Sequence variants of a minibinder against flagellar FliJ

The target is the flagellar FliJ protein from Roseobacteraceae.

Target sequence: MSARQHRLLTLMARQENRELGHLSMQLGHLRQQEMQQFDMADRLGQMLDQSAQAPAEPMTPGQLSTAHFMGRTLVQQLEATRSQMARTRQERAAVEQDLSQHQRRQQILQERADLSRRALHVARAEAEDNATLPRRTR

Starting binder sequence: MSVPAVLDSPEFEAMANRVLEEVPDPRERVELLEKFFNGYQEHLRRSAERRRGRDRGGDRDRD

Predicted structure:
């Protein structure tokens, strides 16, 4: 019974460690994706700032049309990027919550497994002492 | 008319939209858009230089 309990707790702790590994990899991927999305938004914002500066020379009607197209396209891409960033942040927060919960559970299972192992060692030492002691009259 | 007319025309808008839609990776789309933007800024600079050169050559600036 006690040995079976220790084995079960150890197996459960190992399962939690496998889940922690999967979540850690997912978190790393999401953080990298966030960094890439931030860089994209920063570059789009810089181009929009440049496009808003007054030109040094007058533009032809064709040049004004193309400049307007570029501005609209930059705004559209920036909005799309910010939407992607919001989704990625939400996914990362959910993974971080799951990771924290599995970390806590793993710690509890490992502590219980350690206590069960120590109880096994004490029980075996007492059984050996009782088997070697001489019989007493009292 | 030495400057390619495509950069100042509705055909450029259609071509740019098509190219951007065909690139599945958002990072590559931003890089392509950056190249279009930088190319257009250079086009504006060169166009302005031609106008200044033509004005100077067309004036009677003899002294």
């Amino acid at each position: 019974m006690s040995a079976r309990q220790h084995r079960l707790l150890t197996l459960m702790a190992r399962q939690e460690n496998r889940e922690l590994g999967h979540l850690s990899m997912q978190l790393g991927h999401l953080r990298q994706q966030e960094m890439q999305q931030f860089d994209m938004a920063d570059r789009l914002g810089q181009m929009l700032d440049q496009s808003a500066q007054a030109p040094a020379e007058p533009m032809t009607p064709g040049q004004l049309s193309t400049a307007h197209f570029m501005g609209r396209t930059l705004v559209q891409q920036l909005e799309a990027t910010r939407s992607q960033m919001a989704r990625t942040r939400q996914e990362r927060a959910a993974v971080e919550q799951d990771l924290s919960q599995h970390q806590r559970r793993q710690q509890i299972l490992q502590e219980r497994a350690d206590l069960s192992r120590r109880a096994l060692h004490v029980a075996r030492a007492e059984a050996e002492d009782n088997a070697t002691l001489p019989r007493r009259t009292r | 008319m030495s400057v390619p007319a495509v950069l100042d025309s509705p055909e450029f808008e259609a071509m740019a939209n098509r190219v951007l839609e065909e690139v599945p990776d958002p990072r590559e789309r931003v890089e392509l858009l950056e190249k279009f933007f930088n190319g257009y800024q250079e086009h504006l600079r060169r166009s302005a230089e031609r106008r200044r050169g033509r004005d100077r050559g067309g004036d009677r600036d003899r002294d």

All structures and effects on binding described here are computed estimates, untested by experiment.

Trial 1 applies E13→W/A16→W/R29→S to the starting binder, the first working design. E13 hydrogen-bonds to target S65, both E13 and A16 lie against target F69, and R29 grazes target Q77. In simulations, the variant is predicted to bind about as favorably as the working design, which is kept. Both tryptophans meet target F69, but the S65 bond and some neighboring contacts disappear, perhaps offsetting the added surface.

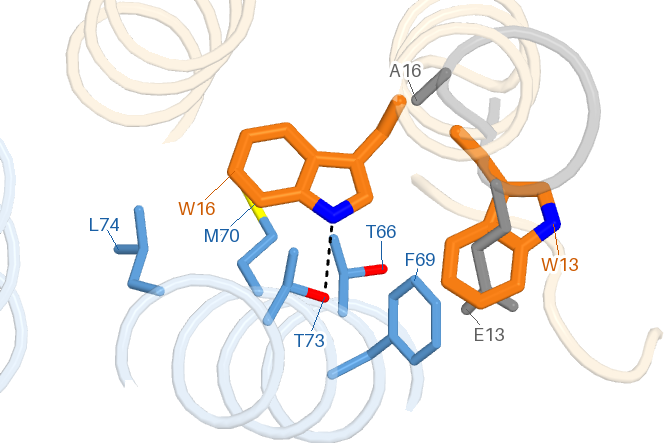
E13→W/A16→W near target T66, F69 and M70, with old side chains gray, new ones orange and target residues blue. In every panel, a dashed line is a polar contact in that particular model; the discussion ignores those that don't recur across predictions.

Trial 2 makes A16→Y/L20→Y/F37→Y. A16 touches target F69, L20 brushes target T73, and F37 rests among target M47, Q50, M70 and L74. The model predicts that affinity ends up far lower. No reliable pose emerges, so crowding by three tyrosines is only a guess.

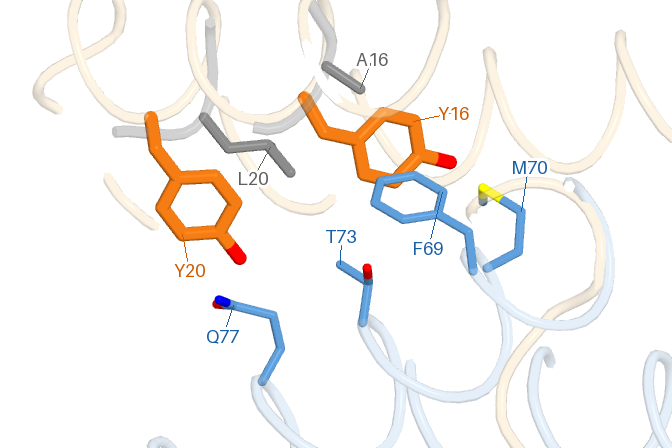
A16→Y/L20→Y, overlaid on the earlier pose near target F69 and T73.

Trial 3 combines F37→H/Y40→F. F37 occupies that same largely nonpolar patch, while Y40 contacts target Q63, T66 and A67 and hydrogen-bonds to the Q63 backbone. With these mutations, the binder likely ranks above the working design, and it takes over that role. H37 stays against target M47 and bonds to Q50, F40 retains the ring's packing, and binder H43 gains a bond to target Q63. The new polar pairings may explain the gain, though neither mutation is tested alone.

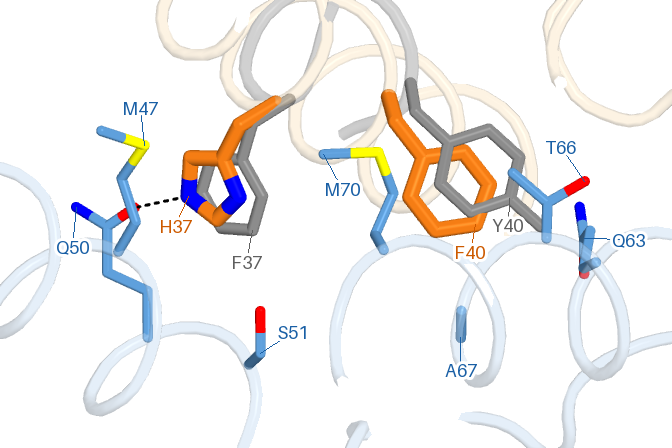
F37→H/Y40→F among target M47, Q50, Q63, T66 and A67.

Trial 4 introduces S9→P/F12→A/E31→D. S9 grazes target T66, F12 lies against target T66 and M70, and E31 forms a salt bridge with target R43. The predicted effect is a tighter hold, and all three mutations join the working design. P9 fits against target G62, Q63 and T66, A12 makes little contact, and D31 keeps the bridge. Proline is well tolerated at a helix's start and, with less bulk at position 12, may seat this end more snugly.

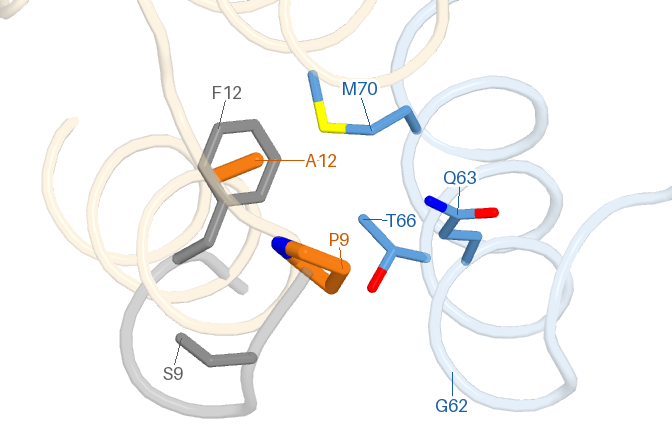
S9→P/F12→A beside target G62, Q63, T66 and M70.

Trial 5 tests E13→S/N38→Q. E13 now hydrogen-bonds to target T66 and leans on T66 and F69, while N38 brushes target Q50. When the pair is modeled, the complex is about as stable, and the working design stands. S13 preserves the bond and the F69 contact, which may suffice, and Q38 has no lasting partner.

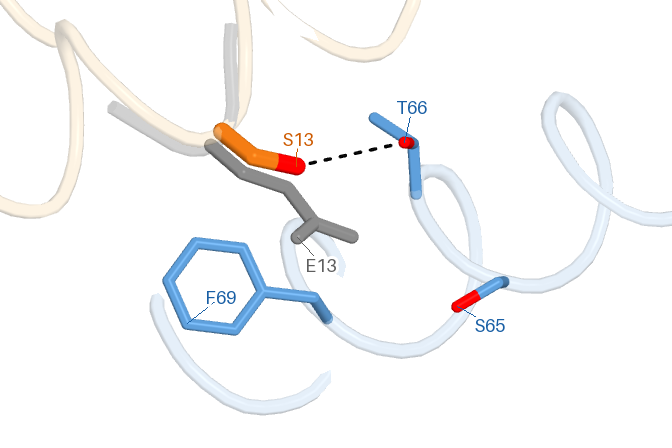
E13→S beside target S65, T66 and F69.

Trial 6 makes P9→A/V30→D. P9 sits against target G62, Q63 and T66, and V30 against target M40 and L44. The variant is predicted to bind far less favorably than the working design. Its placement is uncertain, but putting a charge against two nonpolar side chains is plausibly costly.

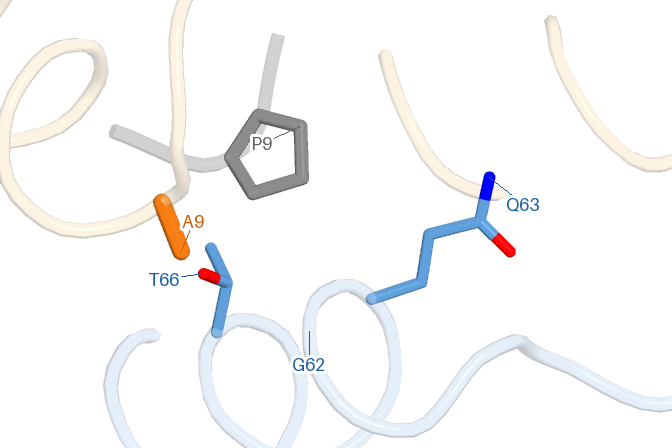
P9→A, overlaid on the earlier pose near target G62, Q63 and T66.

Trial 7, P9→Y/A16→I/D31→V, replaces the same proline, the alanine on target F69 and the aspartate paired with target R43. The modeled affinity is lower than before. Y9 shifts to target S65 and F69, I16 reaches target F69, M70 and T73, and V31 cannot form a salt bridge. The added packing apparently fails to repay the lost contacts.

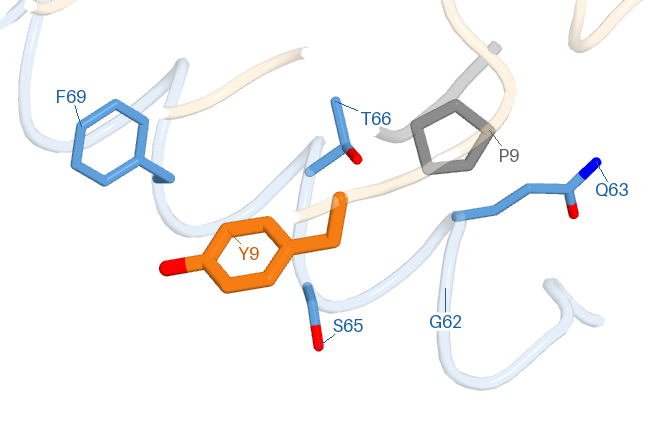
P9→Y near target G62, Q63, S65, T66 and F69.

Trial 8 pairs E13→N/R29→H. E13 engages target T66 and F69, whereas R29 only skims target Q77. With this pair, the binder likely ranks far below the working design. N13 has no stable contact and binder P9 loses its packing, suggesting that the start of the first helix slips off the target.

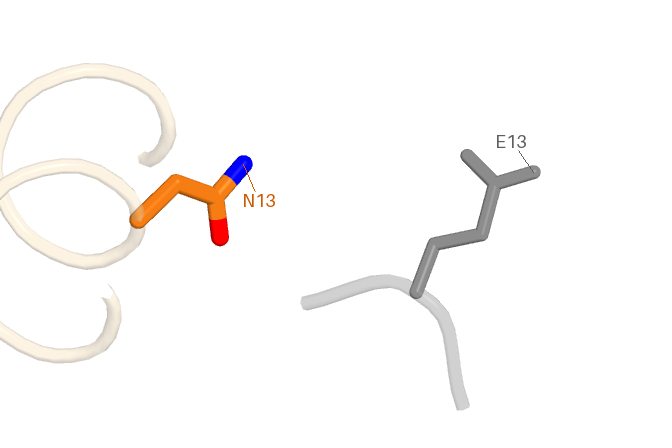
E13→N, with the old binder overlaid on the new pose.

Trial 9 makes N17→L/P26→V/D31→E. N17 touches target F69, P26 grazes target M40, and D31 pairs with target R43. The computed effect is a looser hold. L17 stays on target F69 and V26 remains peripheral, but E31 scarcely meets target R43. The acid's length therefore seems to matter in this design, as well as its charge.

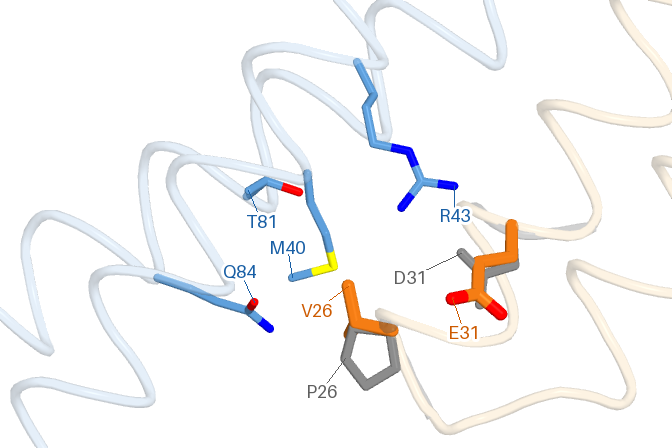
P26→V/D31→E near target M40, R43, T81 and Q84.

Trial 10 tests E13→T/R51→K. E13 hydrogen-bonds to target T66, and R51 to the backbone of target P58. When these mutations are modeled, stability is essentially unaffected, and neither is kept. T13, like serine, maintains the bond. K51 settles against target E57, possibly compensating for the lost backbone bond.

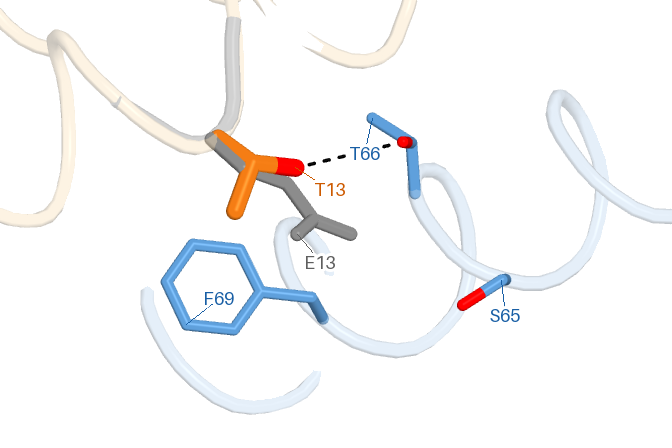
E13→T beside target S65, T66 and F69.

Trial 11, V30→Y/R51→Y, replaces the valine on target M40 and L44 and the arginine bonded to target P58. From simulations, the variant is expected to bind far less favorably. Y51 contacts target E57 and P58 without that bond. Y30 extends to target R43, while binder D31 loses its bridge and binder R27 leaves target M40, so the ring probably disturbs its neighbors.

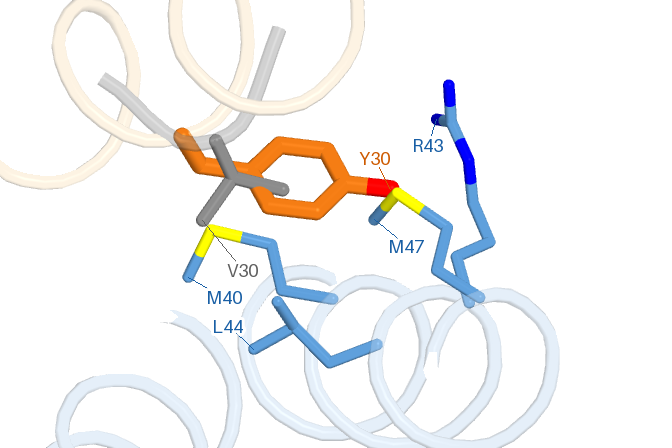
V30→Y among target M40, R43, L44 and M47.

Trial 12 makes V30→N/D31→A, changing adjacent residues that engage target M40, L44 and R43. The model predicts much lower affinity. There is no dependable pose to inspect, although removing a nonpolar contact and a charge pair together could unseat this end of the second helix.

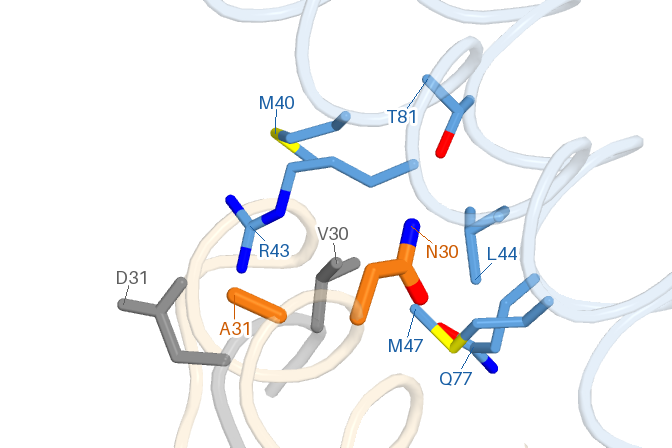
V30→N/D31→A, overlaid on the earlier pose near target M40, R43 and L44.

Trial 13 combines A16→Q/V30→W, at sites touching target F69 and target M40 and L44, respectively. With both, the binder likely ranks far below the working design. Q16 adds a hydrogen bond to target T73 and W30 reaches target Q77, yet binder R27 and L33 lose contact with target M40 and T73. The larger side chains may gain contacts at the expense of fit.

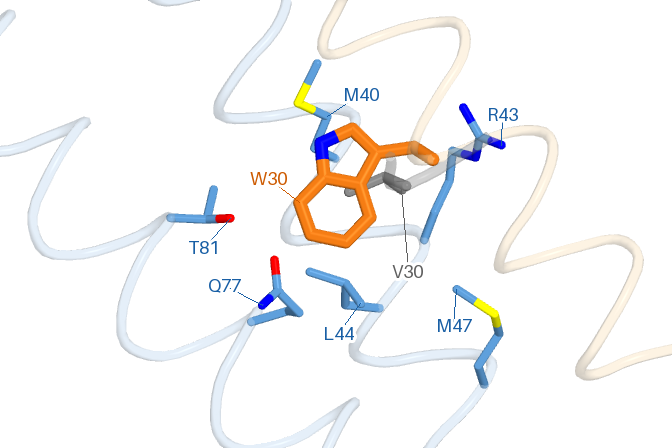
V30→W near target M40, L44 and Q77.

Trial 14 introduces P9→I/F36→Y. P9 meets target G62, Q63 and T66, and F36 brushes target M70. The expected effect is a looser hold. I9 retains only the G62 contact while Y36 stays marginal, pointing to the loss of proline as the likelier cause.

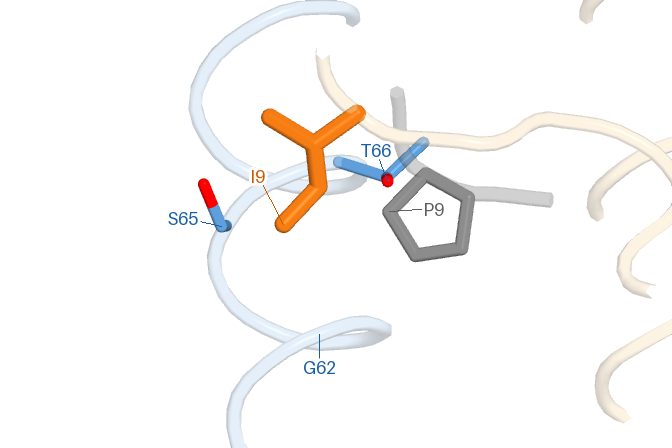
P9→I near target G62, S65 and T66.

Trial 15 makes D31→E/R51→L/R52→K, at residues that engage target R43, P58 and E57, respectively. When the set is modeled, the complex is destabilized. All three replacements make only glancing contact, so the missing salt bridge and backbone hydrogen bond may both contribute.

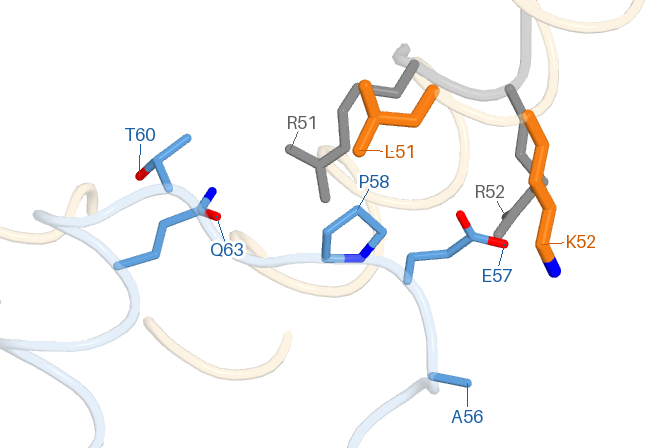
R51→L/R52→K beside target A56, E57 and P58.

Trial 16 tests R27→E/D31→A/H37→L. R27 lies on target M40, D31 pairs with target R43, and H37 touches target M47 and bonds to Q50. The variant is predicted to bind less favorably than the working design. L37 contacts target M47, Q50 and S51, but E27 and A31 hardly engage. A new bond from binder N38 to target Q50 seems insufficient compensation.

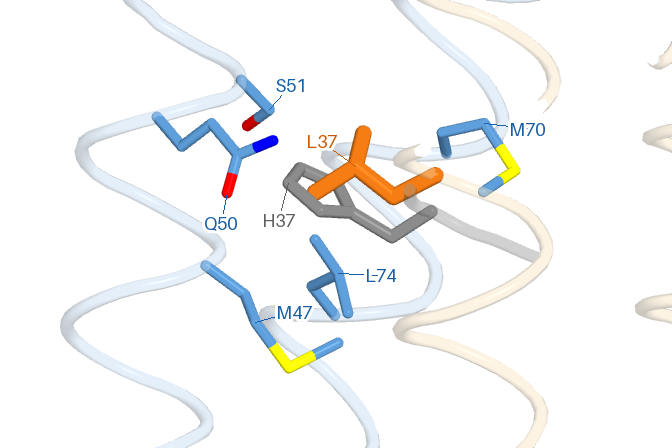
H37→L among target M47, Q50 and S51.

Trial 17 pairs A12→S/E34→R. A12 skims target T66 and M70, while E34 bridges to target R43 and rests on M47. With these mutations, the binder likely ranks below the working design. S12 changes little, but R34 brings a positive charge close to target R43, making repulsion the probable cause.

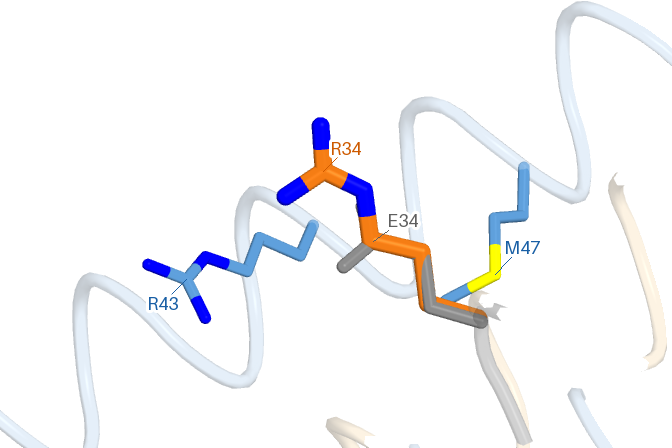
E34→R beside target R43 and M47.

Trial 18 makes M1→F/H37→F/N38→R. M1 has no stable partner, H37 bonds to target Q50, and N38 grazes the same residue. The predicted effect is a looser hold. F1 remains free, F37 meets target M47, Q50, S51 and L74, and R38 bonds to target Q50. As in trial 16, a bond from position 38 may be a poor substitute for histidine's.

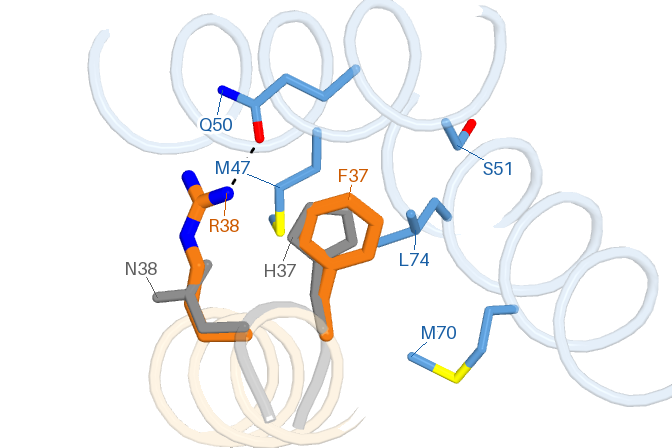
H37→F/N38→R near target M47, Q50, S51 and L74.

Trial 19 introduces V6→G/E13→R. V6 lies in a loop without lasting target contact, and E13 engages target T66 and F69. When the pair is modeled, the complex is destabilized. R13 stays on target F69 but bonds to S65 instead of T66. That switch, or extra flexibility from the unengaged G6, could be responsible.

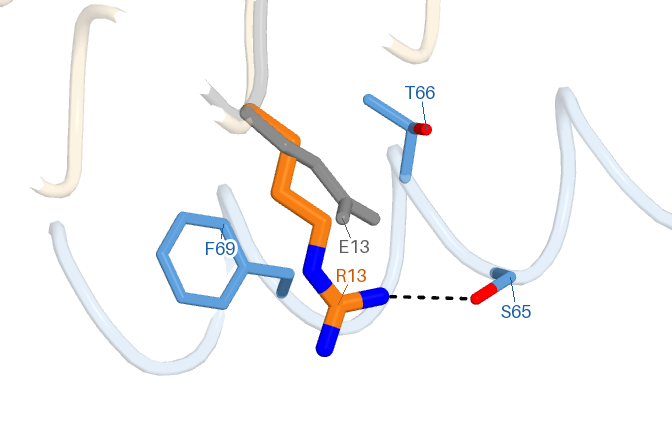
E13→R beside target S65, T66 and F69.

The best-ranked design is that of trial 4, which carries S9→P/F12→A/E31→D/F37→H/Y40→F. It is predicted to bind far better than the starting binder, with a confidently modeled interface.

Final binder sequence: MSVPAVLDPPEAEAMANRVLEEVPDPRERVDLLEKFHNGFQEHLRRSAERRRGRDRGGDRDRD

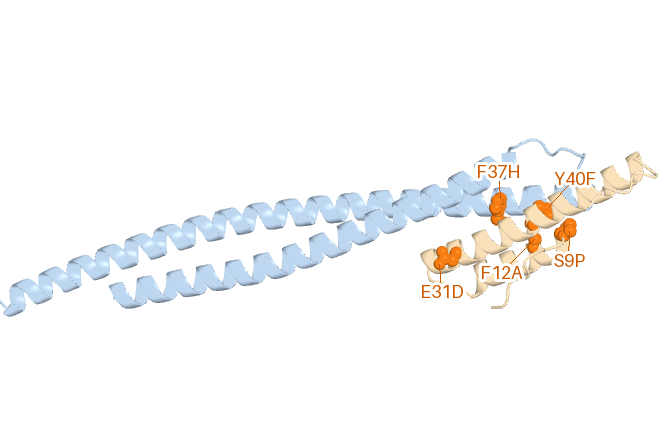
The final complex, with the target pale blue, the binder pale orange and side chains that differ from the start as orange spheres.

Because mutations come in groups, preferences at single positions are inferences. On the binder's first helix, the predictions favor proline at 9 against target G62, Q63 and T66. Position 13 accepts glutamate, serine or threonine, each bonding to target T66, although tryptophan is tolerated in the starting background. Alanine suffices at 12 and 16.

On the second helix, they favor a compact nonpolar residue, valine, at 30 against target M40 and L44, with aspartate at 31 and glutamate at 34 pairing with target R43. Histidine at 37 offers both packing and a bond to target Q50, phenylalanine at 40 covers target Q63, T66 and A67, and arginine or lysine at 51 suits the target loop around E57 and P58. The features to avoid are bulky or polar residues at 30, replacement of binder P9 or D31, a positive charge at 34 and, less certainly, asparagine or arginine at 13 and tyrosines together at 16, 20 and 37.